An isoleucine on a strand of 3-oxoacyl-ACP reductase sits where a helix and a strand of a 63-residue minibinder meet, and its greasy side chain touches both. The structures and binding outcomes that follow are computational estimates, and none has been measured.

Target sequence: MRSQGSGVIITISSIAAIENYPWVTYKASKAALITLTQQLAIQNAEYGIRANVILPGLMDTPMAVDNRAQAWGQSREEVVAARNARVPLGNKMGDAWDVANAALFLASDEARFITGVSLPVDGGMSCRVG

Starting binder: MEFSEEEKERLIEEAKEFYKEVFGGEVKEVVDAFVFEDEKGDVFVWLFLSDGTVYLIRVRSSQ

The predicted pose of the binder on its target:
């Protein structure tokens, strides 16, 4: 098929794949996307198809922030501050555009030699030891 | 560029077929999808799967 030479698939996983995370089934499913991506990349490289996976970190979304505030009896400001403090780069959570922009770059011709990789979009969280 | 509803449906089906082809026929149900064209004219489809997985698929390259 003619579109096979320009095919790109980007998977959105989670930093839970590679860091401590209490929901083990969710963590396992997100980790599996990393090895799946590697296999898709090598199996489809002969067709010019690229496959990469993004691992978002802490994002400022209503689900992530407001749900936690209600569940733990904290103000929204307290939840935001705690989550921001965990992000090394600038002490500020990312947003949906940080993930979308990374995905669009990886799907673009500027990334034509990038395939089979996992990319944390997490402000450096996954680099922290201990 | 704005796509007609028929064009959107065709592009979404192409993305679903590409997803199925790449995964060797082992696919999850697609519960939502959106077509997006960037500034360069590349066309993408976001696929949202029943298990919560999200894929971005490029279906058209401007070059």
């Amino acid at each position: 098929m003619r579109s096979q030479g320009s095919g790109v698939i980007i998977t959105i996983s989670s930093i839970a794949a590679i860091e401590n995370y209490p929901w083990v089934t969710y963590k396992a499913s997100k980790a599996a996307l990393i090895t799946l991506t590697q296999q898709l990349a090598i199996q489809n490289a002969e067709y010019g198809i690229r496959a990469n996976v993004i691992l978002p970190g802490l994002m400022d979304t209503p689900m992530a922030v407001d749900n936690r505030a209600q569940a733990w009896g904290q103000s929204r400001e307290e939840v935001v501050a705690a989550r921001n403090a965990r992000v090394p780069l600038g002490n500020k959570m990312g947003d949906a555009w940080d993930v979308a922009n990374a995905a669009l770059f990886l799907a673009s011709d500027e990334a034509r030699f990038i395939t089979g990789v996992s990319l944390p979009v997490d402000g450096g969280m996954s680099c922290r030891v201990g | 560029m704005e796509f007609s509803e028929e064009e959107k449906e065709r592009l979404i089906e192409e993305a679903k077929e590409f997803y199925k082809e790449v995964f060797g026929g082992e696919v999850k149900e697609v519960v939502d999808a959106f077509v997006f064209e960037d500034e360069k004219g590349d066309v993408f489809v976001w696929l949202f799967l029943s298990d919560g997985t999200v894929y971005l698929i490029r279906v058209r390259s401007s070059q």

That isoleucine is target I9. The binder's third strand pairs with its strand through backbone hydrogen bonds to target V8, I10 and I12. On one face, the binder's helix covers target I9, L36, L40 and I49. On the other, its sheet meets target A103, L104 and A107, near the acidic D109 and E110. Each design is compared with the baseline, the best binder so far.

## Design 1: L56I/Q63Y

L56I/Q63Y ranks lower than the starting binder. On the third strand, binder I56 keeps the backbone bond to target I10 but leaves A103 and L104 for I12, which loses its contact with binder W46. At the tail, Y63 gives up a faint touch on target D109. Isoleucine branches closer to the backbone than leucine and may reach the target helix less well.

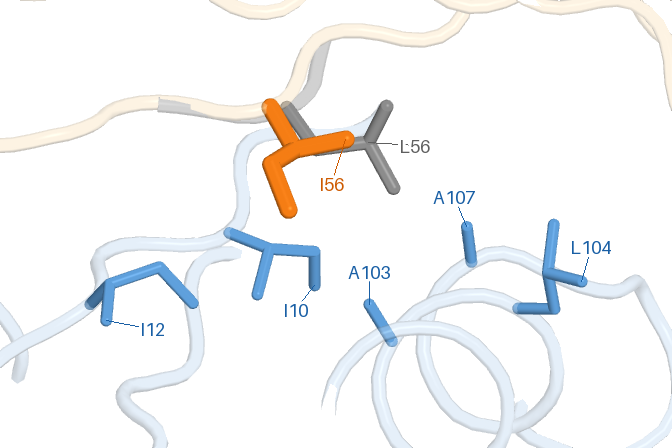
L56I, with the old side chain gray, the new one orange, and target I10, I12, A103, L104 and A107 blue. Only one of the repeated predictions is pictured each time, with dashes for its possible hydrogen bonds; a bond that most other predictions lack is treated as absent in the text.

## Design 2: L56I/I57L

The pair L56I/I57L also ranks lower. Binder I56 again lets go of target A103 and L104. L57 still rests on target I9, while binder V22 shifts from target L40 to I9. The lost reach at position 56 is a plausible common cause, though L56I is never tested alone.

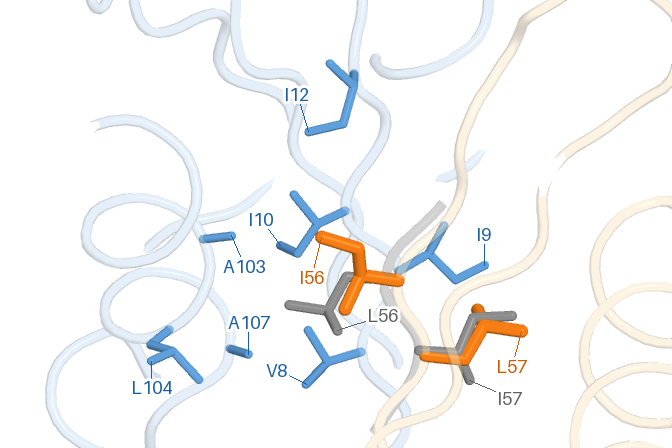
L56I/I57L beside target I9, I10, I12, A103 and L104.

## Design 3: F18L/V54I

With F18L/V54I, the binder ranks higher and becomes the baseline. In the helix, L18 covers target G7, I9 and I49 as phenylalanine did, and on the third strand I54 keeps its hold on target I12. Binder E21 gains a hydrogen bond to the backbone of target R2, and V22 adds target I9 and N44, although W46 and Y55 lose target I12 and I9, respectively. The smaller leucine may let the helix settle better, but either substitution could be responsible.

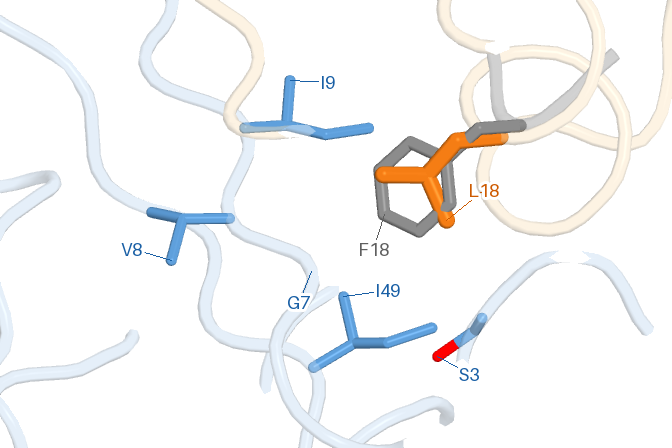
F18L next to target G7, I9 and I49.

## Design 4: Y55N/I57V

Y55N/I57V, both on the third strand, ranks below the new baseline. Binder N55 adds a hydrogen bond to target T11 and V57 stays on target I9, while binder F23 loses target L36. Both new side chains are smaller, so the added bond may not repay the nonpolar surface removed.

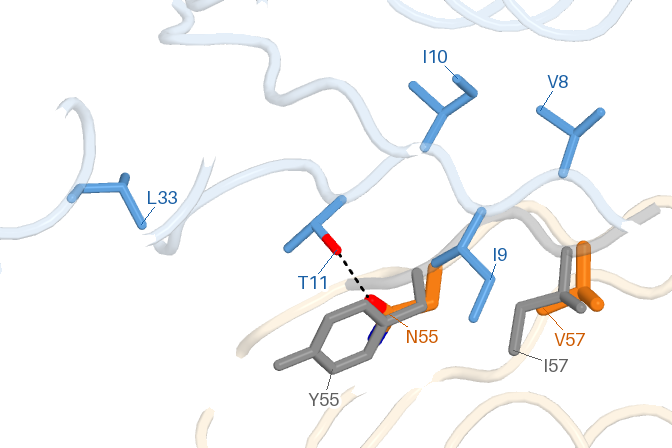
Y55N/I57V with target I9, T11 and L33.

## Design 5: K40R/S61K

The loop substitutions K40R/S61K leave the ranking about level, and the baseline stays. Binder R40 preserves the salt bridge to target E110. Where serine only grazed target S6 and D109, K61 lies against both and forms a salt bridge with D109. Exposed charge pairs compete with water, which may explain why this one brings no clear gain.

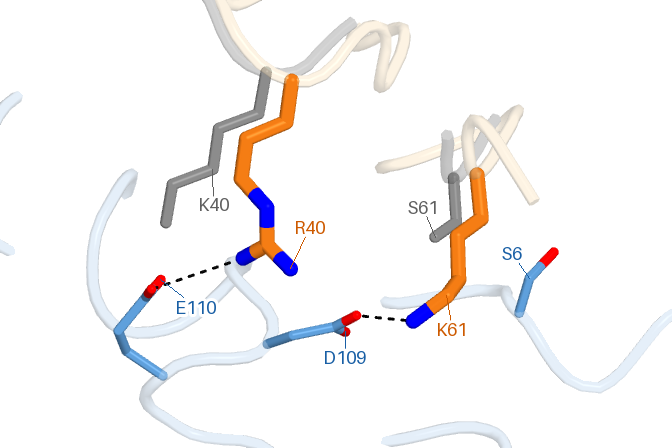
K40R/S61K near target S6, D109 and E110.

## Design 6: F44Q/L56D

F44Q/L56D ranks far lower, and the binder can no longer be placed reliably. In the baseline, its sheet residues F44 and L56 together cover target A103, L104 and A107. An amide and a carboxylate are probably costly to bury against that nonpolar patch.

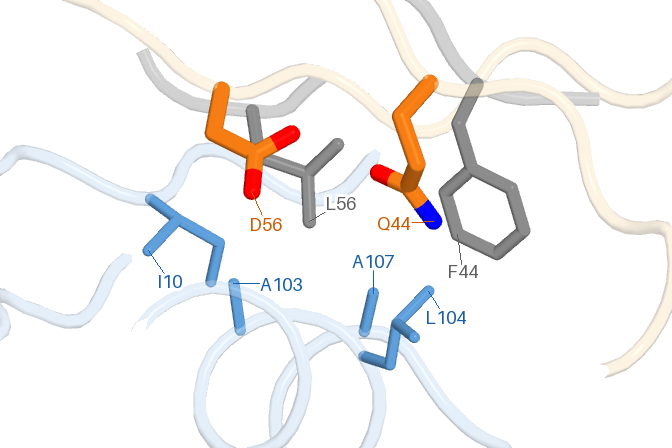
F44Q/L56D with target I10, A103, L104 and A107.

## Design 7: I57V/Q63N

Combining substitutions as I57V/Q63N lowers the ranking. Binder V57 still meets target I9, and N63 brushes target D109 just as glutamine did, so the contacts do not explain the drop. Valine, one carbon smaller, may fill the space less snugly.

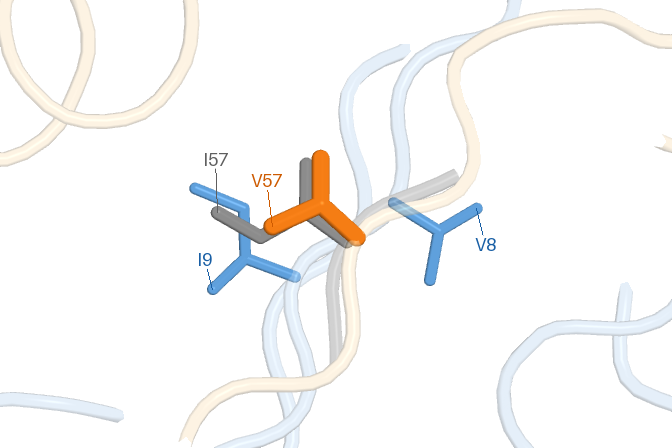
I57V beside target V8 and I9.

## Design 8: F36N/R58H

F36N/R58H ranks far below the baseline, with no dependable model of the complex. Binder F36, on the first strand, normally lies against target L104. R58, on the third, pairs with target V8, hydrogen-bonds to the S6 backbone and forms a salt bridge with D109. Asparagine is a poor match for leucine, and histidine is short and mostly uncharged, so both changes could hurt.

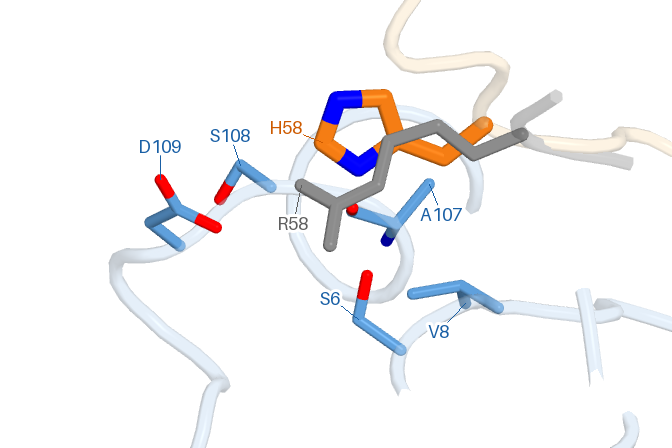
R58H with target S6, V8 and D109.

## Design 9: L18I/F23A

In the helix, L18I/F23A ranks much lower. Binder I18 only skims target I9 and leaves G7 and I49, while A23 loses the ring's contacts with target I9, L36 and L40. Binder V22 and I57 lose packing too, suggesting that the whole cluster around target I9 loosens.

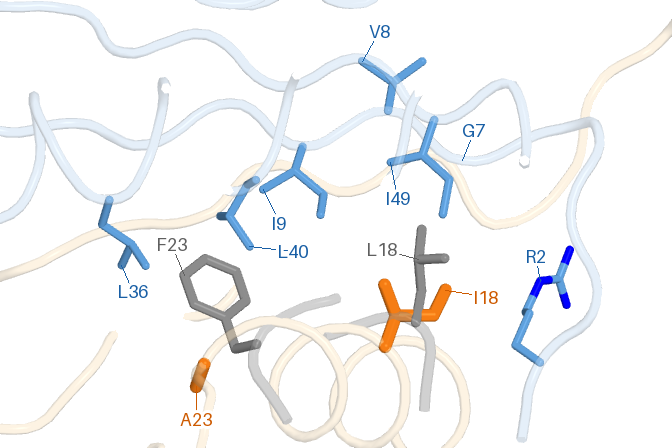
L18I/F23A among target G7, I9, L36, L40 and I49.

## Design 10: I54S/Y55F

The strand pair I54S/Y55F ranks lower. Binder S54 retains the backbone bond and contact with target I12, and F55 stays on target T11. Binder W46 even regains target I12, and D51 adds a hydrogen bond to target K30. These contacts offer no clear explanation, though serine presumably covers I12 less well than isoleucine.

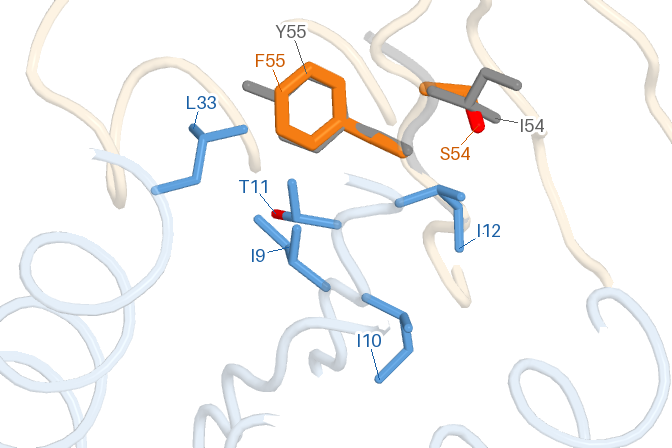
I54S/Y55F alongside target T11, I12 and L33.

## Design 11: F44Y/L56A

F44Y/L56A sends the ranking far lower and leaves the binder's position uncertain. Alanine probably opens a gap where binder L56 met target A103 and L104, while tyrosine brings a hydroxyl to the same nonpolar patch. Their effects cannot be separated here.

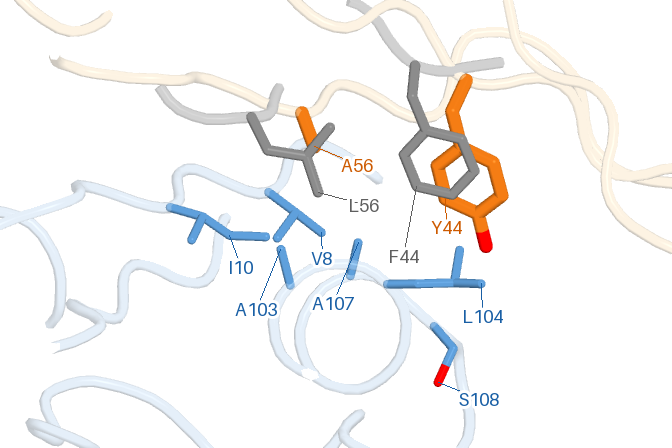
F44Y/L56A with target I10, A103, L104 and A107.

## Design 12: K40R/I57V

With K40R/I57V, the design ranks lower. Binder R40 keeps the salt bridge to target E110, V57 remains on target I9, and W46 picks up target I12. No lost contact accounts for the result, but I57V has now ranked lower with three different partners, which points toward the smaller side chain.

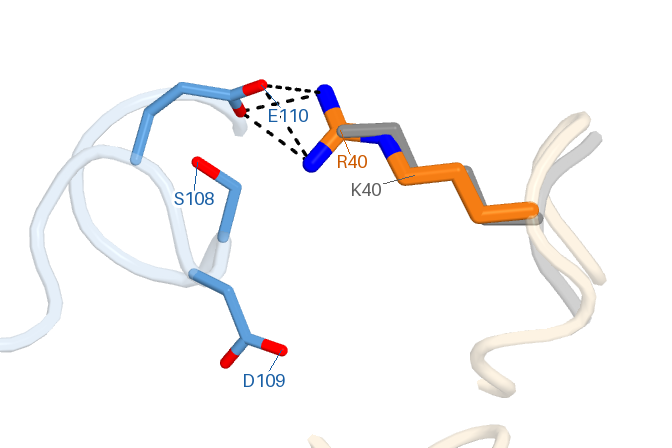
K40R near target S108, D109 and E110.

## Design 13: L18I/W46F

L18I/W46F ranks far lower. Binder I18 trades target G7, I9 and I49 for M1, and on the second strand F46 loses tryptophan's contact with target A100. Binder E21 also releases target R2, and V22 leaves target N44 and I49. Together with design 9, this suggests that branching near the backbone at position 18 unseats the helix, although both designs also shrink an aromatic residue.

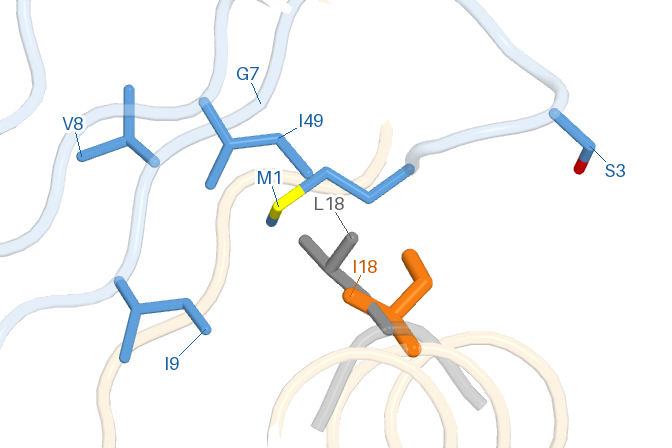
L18I with target M1, G7, I9 and I49.

## Design 14: I54W/R58F

On the third strand, I54W/R58F ranks much lower and yields no trustworthy placement. Phenylalanine cannot reproduce the side-chain bonds of binder R58 to target S6 and D109. Tryptophan may also be too bulky beside target I12.

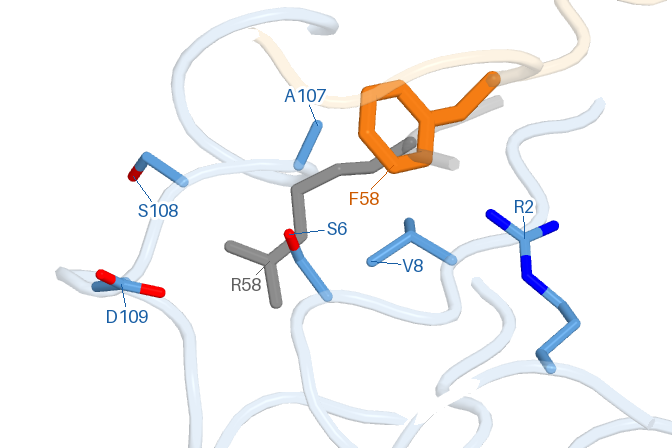
R58F with target S6, V8 and D109.

## Design 15: V22L/T53E

V22L/T53E ranks below the baseline. In the helix, binder L22 keeps target I9, N44 and I49 but loses L40, and binder L18 comes off target I9. On the strand, E53 drops threonine's faint contacts around target T11. Despite new packing by binder W46 and Y55, the longer leucine may disturb the helix's fit.

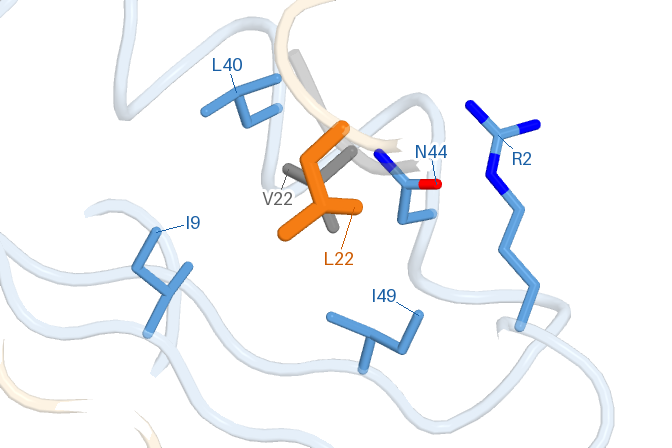
V22L amid target I9, L40, N44 and I49.

## Design 16: I54M/R58E

The combination I54M/R58E ranks far lower, with no convincing bound arrangement. Glutamate puts a negative charge where binder R58 paired with target D109, so repulsion is a likely contributor. Methionine at 54 may also support the strand less well than isoleucine.

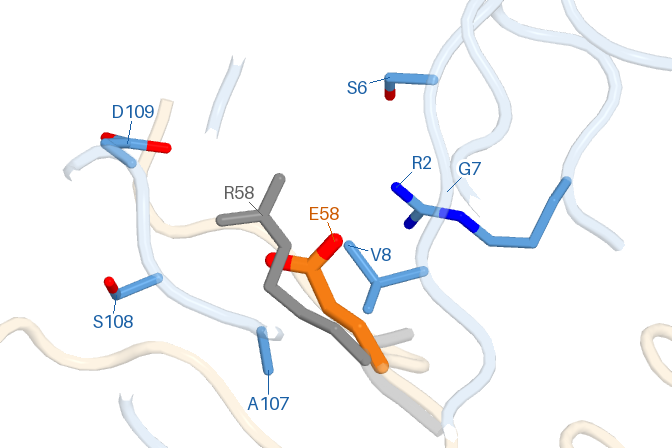
R58E with target S6, V8 and D109.

## Design 17: G25E/K40R

G25E/K40R ranks higher, and both loop substitutions are kept. Binder R40 now lies against target E110 as well as forming the salt bridge, and L56 extends to target A107. E25, like the glycine before it, makes no lasting target contact. Since designs 5 and 12 carry K40R without a gain, an indirect effect of E25 is possible, but the contacts do not settle it.

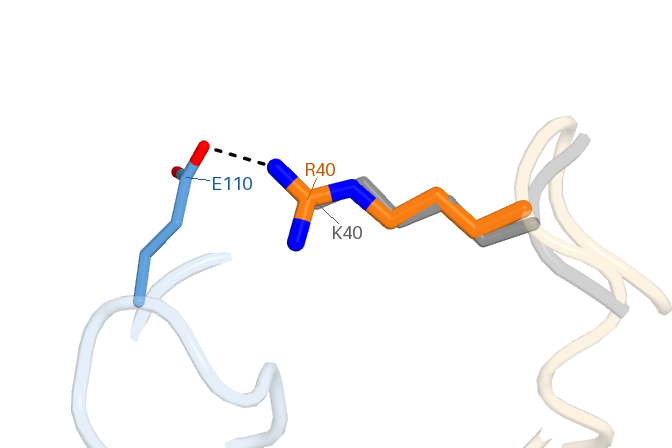
K40R beside target E110.

## What this target wants

The best design carries F18L/G25E/K40R/V54I, ranks far higher than the start and has a confidently predicted interface.

Final binder: MEFSEEEKERLIEEAKELYKEVFGEEVKEVVDAFVFEDERGDVFVWLFLSDGTIYLIRVRSSQ

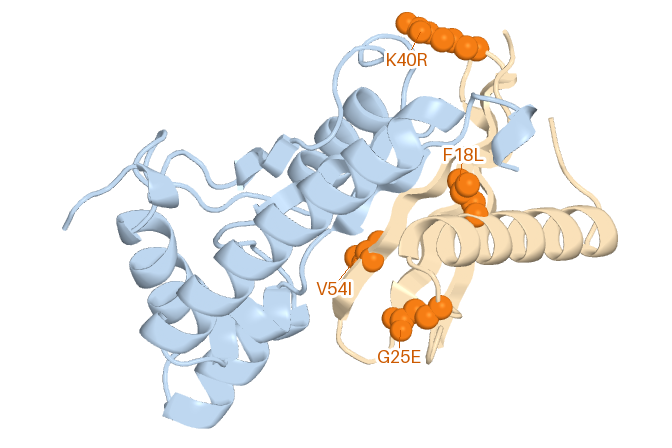
The final complex, with the target pale blue, the binder pale orange and side chains that differ from the start as orange spheres.

The predictions favor a binder strand whose positions 54, 56 and 58 pair with the backbones of target I12, I10 and V8, with nonpolar packing on both faces. Around target I9, that means binder L18, V22, F23 and I57. Against the target helix from A100 to A107, it means L56 flanked by the aromatic F36, F44 and W46. Binder I54 and Y55 cover target I12 and T11. At the acidic edge, the favored arrangement has arginine at 58 for target D109 and a positive residue at 40 for target E110.

Because the substitutions come in pairs, individual preferences remain inferences. Still, the predictions argue against isoleucine at 18 or 56, valine at 57, small or polar side chains in either nonpolar cluster, and replacing the arginine at 58.